The target is an IreB family regulatory phosphoprotein from Eubacteriales: MTDIERLNFIYAALQERGYAPISQIVGFLLSGDPTYITNHNGARAIAGQINRSEILTEIVGDYISHHCHSQTQ

The starting binder is a nanobody, numbered sequentially along its chain: EVQLVESGGGLVQPGGSLRLSCAASGFYLSEYWMSWVRQAPGKGLEWIGRIESKDRTEYNPSLKSLVTISRDNSKNTLYLQMNSLRAEDTATYYCARDKGDDGLYDYWGQGTTVTVSS

All structures, and the effect of every sequence change, come from computational prediction rather than measurement.

The replacement pair S53T+G103Y is predicted to far outperform the starting design. In the binder's CDR2 loop, Ser53 hydrogen-bonds to the backbone of target Ala20, whereas Thr53 bonds to that of target Gly18. Threonine's extra methyl group may help orient the hydroxyl. Position 103, in CDR3, makes no stable contact as either glycine or tyrosine. Nearby, binder Asp106 gains packing against target Tyr36, and binder Lys99 loses a hydrogen bond to target Thr35. Neither replacement can be credited alone, and both pass into the current lead.

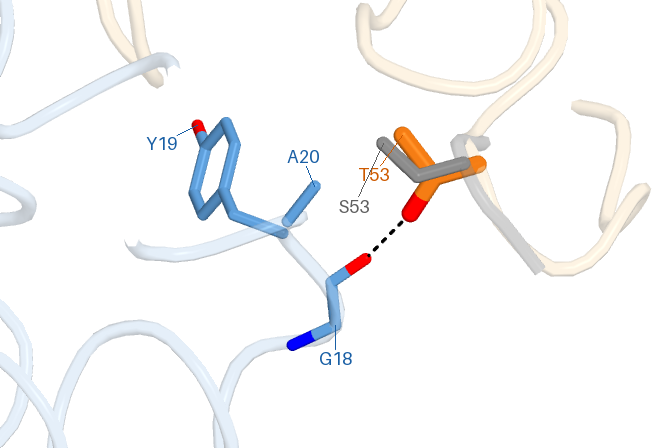
S53T beside target Gly18, Tyr19 and Ala20, with the old side chain in gray, the new one in orange and target residues in blue. In every panel, a dashed line is a polar contact in that particular model; some don't hold up in repeat predictions, and the text doesn't count them.

With E58Y+Y105F applied, predicted binding is greatly reduced. Neither Glu58 in CDR2 nor Tyr105 in CDR3 has a stable contact with the target in the current lead, yet the altered binder cannot be placed with confidence. The contacts do not explain this loss, and the design is set aside.

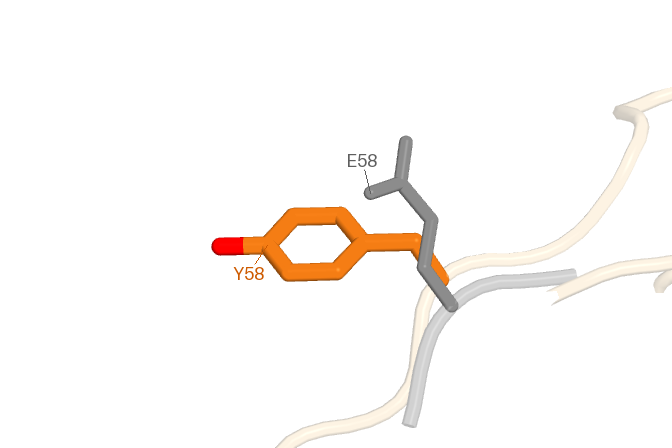
E58Y, with no target residue near enough to be drawn.

D98N+Y105F likely makes a tighter binder than the current lead, according to the prediction. In CDR3, Asp98 has no stable contact, while its neutral counterpart Asn98 just grazes target Gln24. Position 105 stays out of contact after losing its hydroxyl. Removing a charge may help the loop settle, though so small a contact explains little. Both replacements join the current lead, and the presence of Phe105 here suggests that E58Y is the liability in the previous design.

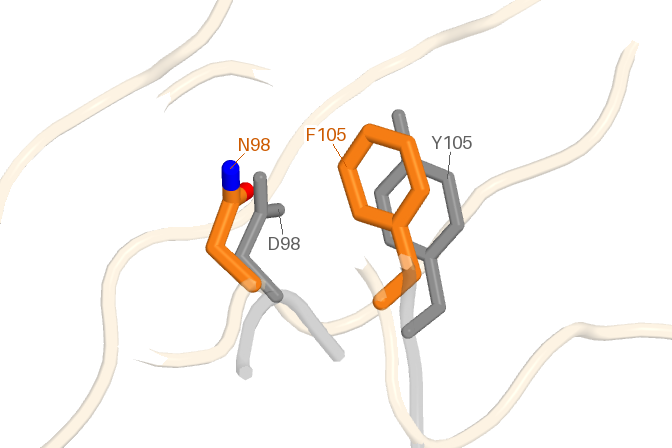
D98N+Y105F, with no target residue near enough to be drawn.

Binding is modelled for E52V+D101R, and the pair hurts it severely, leaving no reliable bound arrangement. In the current lead, CDR2 Glu52 only brushes target Arg17, but CDR3 Asp101 forms a salt bridge with target Arg44 and uses its backbone to hydrogen-bond to target Tyr19. Arginine at 101 would set two positive charges together, a plausible cause of the loss, although the valine may contribute.

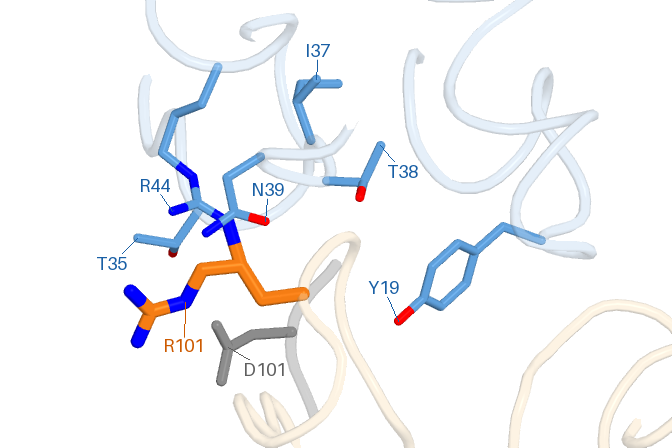
D101R among target Tyr19, Thr35, Thr38, Asn39 and Arg44.

W33E+G100Y is a large predicted regression from the current lead. Trp33 in CDR1 lies against target Arg17, Gly18 and Tyr19 and hydrogen-bonds to the Gly18 backbone. The backbone of CDR3 Gly100 bonds to target Tyr19 and Arg44 and to the backbone of target Thr35. Glutamate cannot supply the broad face of an indole, and tyrosine probably crowds a place where the main chain comes close. The design finds no convincing fit.

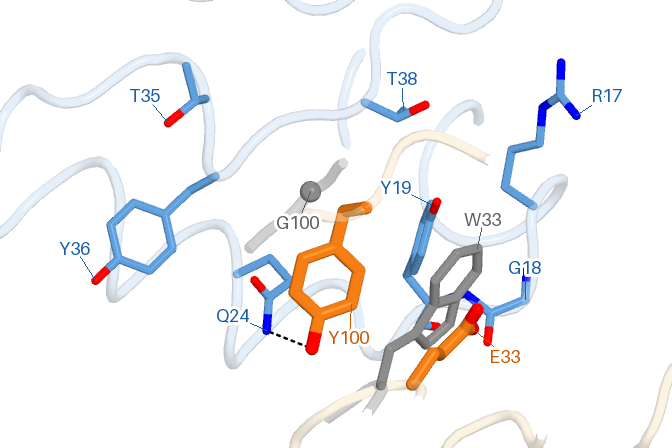
W33E+G100Y with target Arg17, Gly18, Tyr19, Thr35 and Tyr36.

The pair W33G+T53Q is computed to fall far short of the current lead, and its position on the target becomes uncertain. Binder Trp33 and Thr53 both hydrogen-bond to the backbone of target Gly18. Glycine removes the ring entirely, while glutamine carries its polar group farther out than threonine does, so the two replacements may undo the same attachment point.

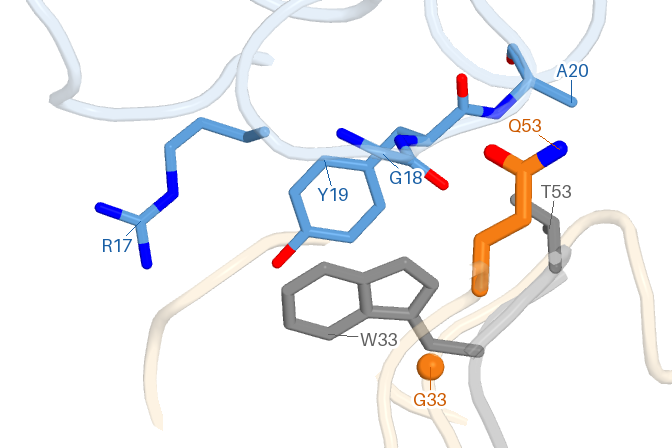
W33G+T53Q beside target Arg17, Gly18, Tyr19 and Ala20.

With T53S+N98D applied, binding is expected to drop sharply. Both binder positions return to their starting residues. Ser53 now rests against target Tyr19 in place of threonine's hydrogen bond to target Gly18, and Asp98 loses the light touch on target Gln24. This supports keeping Thr53 and Asn98 together, without showing which matters more.

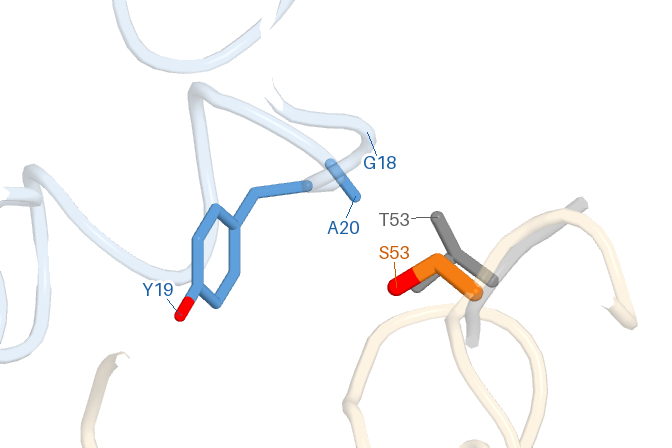
T53S beside target Gly18, Tyr19 and Ala20.

W33Y+D101A is predicted to make a much looser binder than the current lead, with no dependable binding geometry. Tyrosine keeps an aromatic ring at binder position 33, but it is smaller than tryptophan and places its hydrogen-bond donor differently. Alanine at 101 removes the carboxylate that pairs with target Arg44. Either change could account for the result, so tyrosine's adequacy remains open.

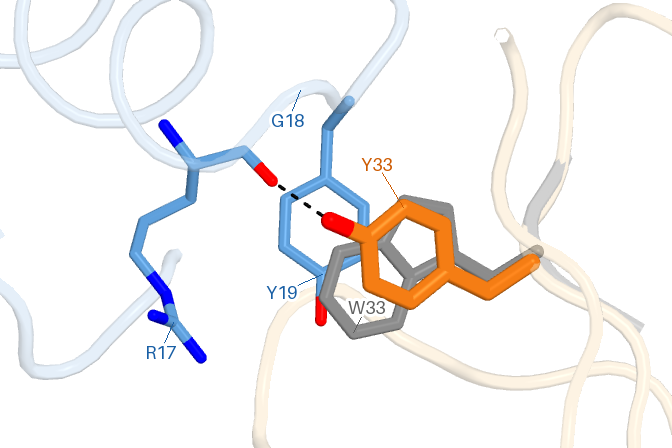
W33Y against target Arg17, Gly18 and Tyr19.

When binding is computed for R97V+D106F, it suffers heavily. In CDR3, Arg97 skims target Tyr36, while Asp106 both packs against that residue and hydrogen-bonds to it. Val97 has no stable contact, and Phe106 keeps only the packing. The target tyrosine may need a polar partner, or the two charged binder residues may help shape the base of the loop.

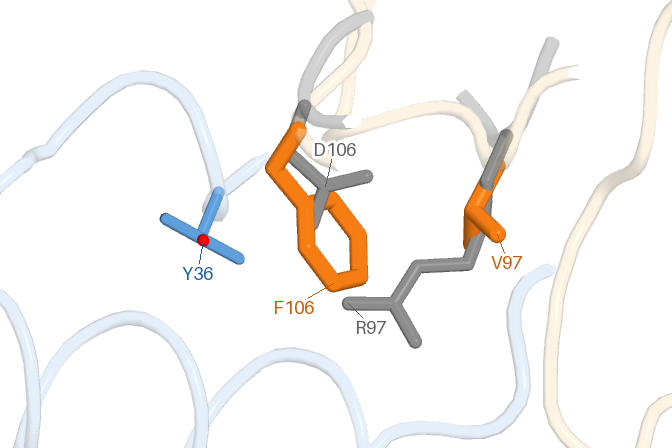
R97V+D106F around target Tyr36.

R97D+G100Y marks a steep predicted decline from the current lead and yields no trustworthy complex. Aspartate reverses the binder's charge at the edge of target Tyr36, and tyrosine again replaces the glycine whose backbone bonds to target Tyr19, Thr35 and Arg44. Crowding at binder position 100 would fit both designs that carry G100Y, though neither isolates it.

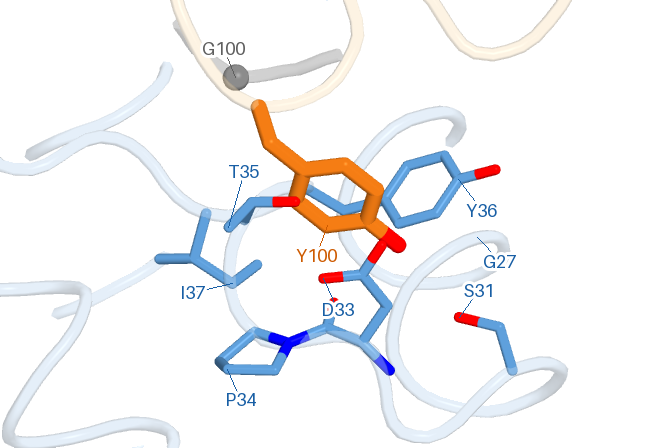
G100Y laid onto the earlier design's pose, near target Asp33, Pro34, Thr35, Tyr36 and Ile37.

The pair E52I+D102G is predicted to underperform the current lead by a wide margin. Binder Glu52 lightly touches target Arg17, and CDR3 Asp102 forms a salt bridge with it. The replacements remove both acids, and no clear binding mode remains. A branched, nonpolar side chain may sit poorly at 52, as valine may have done, and glycine could make CDR3 too flexible.

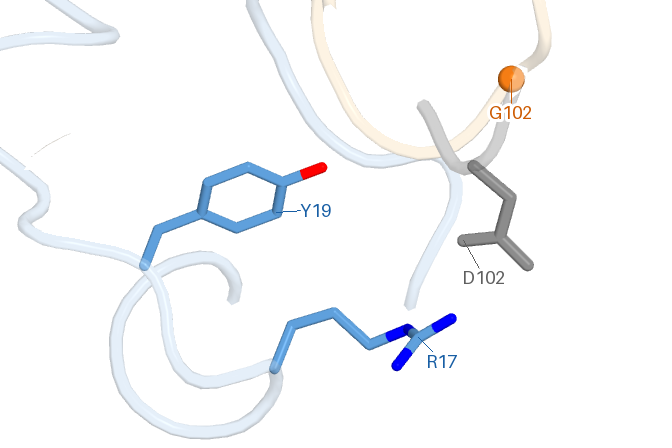
D102G near target Arg17 and Tyr19.

With Y32N+R97G in place, modelled binding is much reduced and the binder's placement is unresolved. Tyr32 in CDR1 normally lies against target Ser23, and binder Arg97 makes marginal contact with target Tyr36. Asparagine offers less packing surface than an aromatic ring, and glycine may loosen the start of CDR3. The two effects cannot be separated.

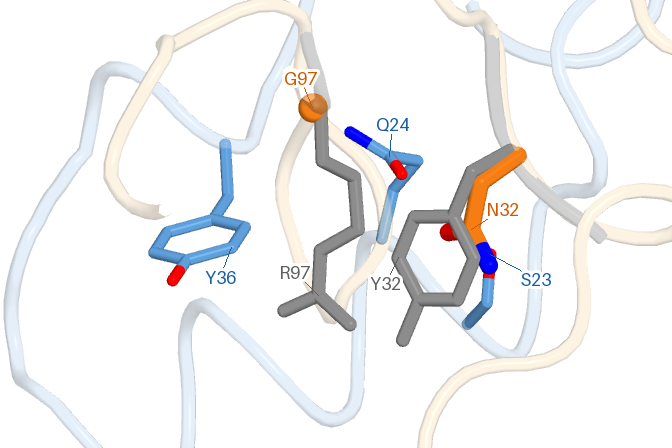
Y32N+R97G laid onto the earlier design's pose, with target Ser23, Gln24 and Tyr36.

T53A+D102S is expected to give a far weaker binder than the current lead. Alanine lacks the hydroxyl with which binder Thr53 reaches the backbone of target Gly18, and serine lacks the charge with which binder Asp102 pairs with target Arg17. Losing two polar links to adjacent target residues at once may be why no credible bound structure emerges.

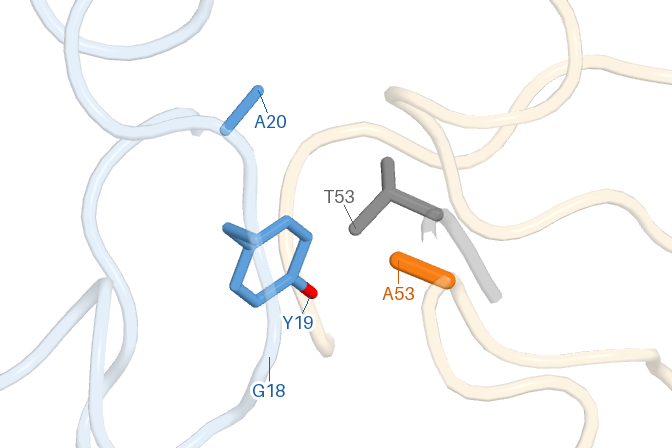
T53A beside target Gly18, Tyr19 and Ala20.

Binding is modelled for G100F+D106K, which damages it badly and leaves the binder without a well-defined position. Phenylalanine, like tyrosine, puts a ring where the backbone of binder Gly100 approaches target Tyr19, Thr35 and Arg44, so crowding is again plausible. Lysine reverses the charge at binder position 106 and cannot accept a hydrogen bond from target Tyr36 as aspartate can. Either replacement could be responsible.

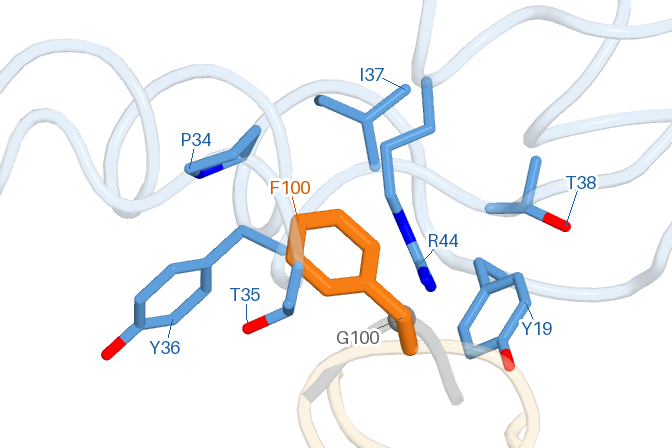
G100F laid onto the earlier design's pose, among target Tyr19, Thr35, Tyr36, Thr38 and Arg44.

E31D+D102R brings no appreciable predicted change from the current lead. In CDR1, Asp31 keeps the hydrogen bond that Glu31 makes to target Ser23, as suits a contact made through the binder's backbone. Binder Arg102 gives up the salt bridge to target Arg17 and only grazes target Tyr19. That bridge therefore seems dispensable here, and its loss alone is unlikely to explain the designs with glycine or serine at 102. The current lead is retained.

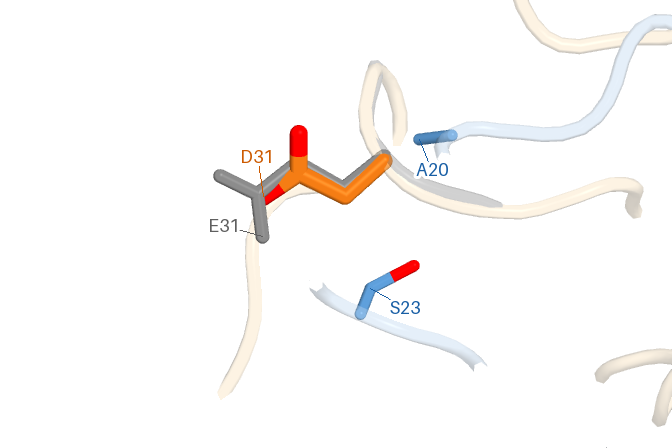
E31D near target Ala20 and Ser23.

The pair T53A+N98D is predicted to underperform the current lead. Binder Ala53 trades the hydrogen bond to target Gly18 for packing against target Tyr19, and binder Asp98 loses touch with target Gln24. Meanwhile binder Glu52 gains a salt bridge to target Arg17, and binder Lys54 settles against target Gly18. These gains may explain why the loss is milder than with T53S+N98D. The comparison also suggests that a hydroxyl at 53 is no advantage in itself.

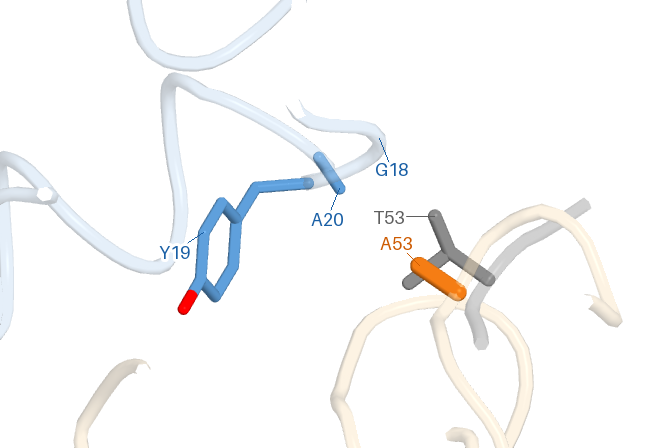
T53A with target Gly18, Tyr19 and Ala20.

With W33Q+K99Q applied, computed binding falls steeply, and no reliable complex forms. In the current lead, CDR3 Lys99 makes a salt bridge with target Asp33, hydrogen-bonds to target Thr35 and lies along target Thr35 and Tyr36. Glutamine there is shorter and uncharged, while at binder position 33 it cannot cover target Arg17, Gly18 and Tyr19 as the indole does. Both losses may count.

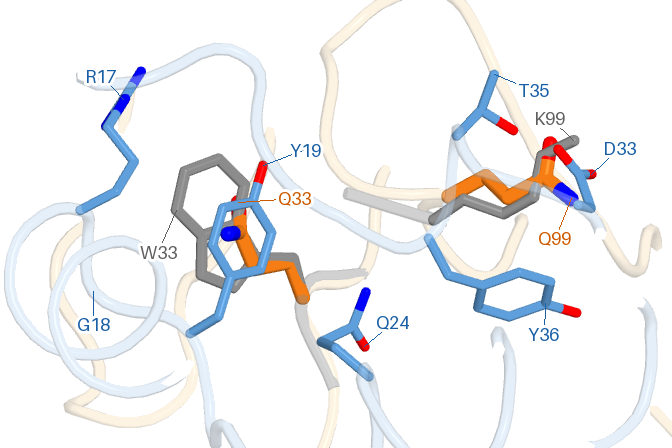
W33Q+K99Q laid onto the earlier design's pose, with target Arg17, Gly18, Tyr19, Asp33, Thr35 and Tyr36.

E52I+L104T is expected to make a much looser binder than the current lead. Leu104 in CDR3 packs against target Thr35, which the shorter Thr104 scarcely reaches. At binder position 52, glutamate's faint contact with target Arg17 gives way to isoleucine's faint contact with target Gly18. Binder Asp101 gains a salt bridge to target Arg17, evidently without making up the difference. Lost packing may be the cause, but every design with a branched, nonpolar residue at 52 also fares poorly.

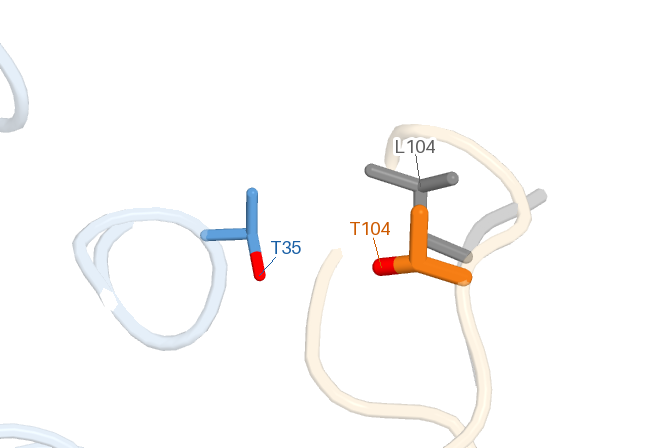
L104T beside target Thr35.

The best design overall carries S53T+D98N+G103Y+Y105F. It is predicted to bind far better than the starting design, with moderate confidence in the modelled interface.

Its sequence is: EVQLVESGGGLVQPGGSLRLSCAASGFYLSEYWMSWVRQAPGKGLEWIGRIETKDRTEYNPSLKSLVTISRDNSKNTLYLQMNSLRAEDTATYYCARNKGDDYLFDYWGQGTTVTVSS

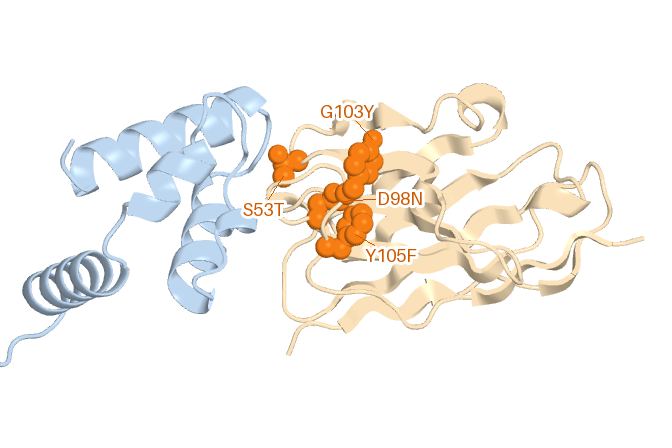
The whole final complex, with the target in pale blue, the binder in pale orange and the side chains changed by S53T+D98N+G103Y+Y105F as orange spheres.

The predictions favor a binder that holds two stretches of this target together, although paired replacements leave each position's share an inference. Against target Arg17, Gly18 and Tyr19, they favor the broad ring of binder Trp33 and the small, branched Thr53, both hydrogen-bonding to the Gly18 backbone, with binder Tyr32 resting on target Ser23. Along target Asp33 to Arg44, CDR3 carries the interface: a long, positive Lys99 for target Asp33, Gly100 for close backbone contact, an acidic Asp101 for target Arg44, a nonpolar Leu104 against target Thr35, and Asp106 as a polar partner for target Tyr36.

At the margins, the predictions favor keeping binder Glu52, Glu58, Arg97 and a neutral Asn98 despite their scant or absent contacts. Binder Tyr103 and Phe105 accompany the gains without a clear role, and positions 31 and 102 tolerate aspartate and arginine together. The modelled losses warn against rings at binder position 100, smaller side chains at 33, branched nonpolar residues at 52, and removing or reversing the charges at 97, 99, 101 and 106.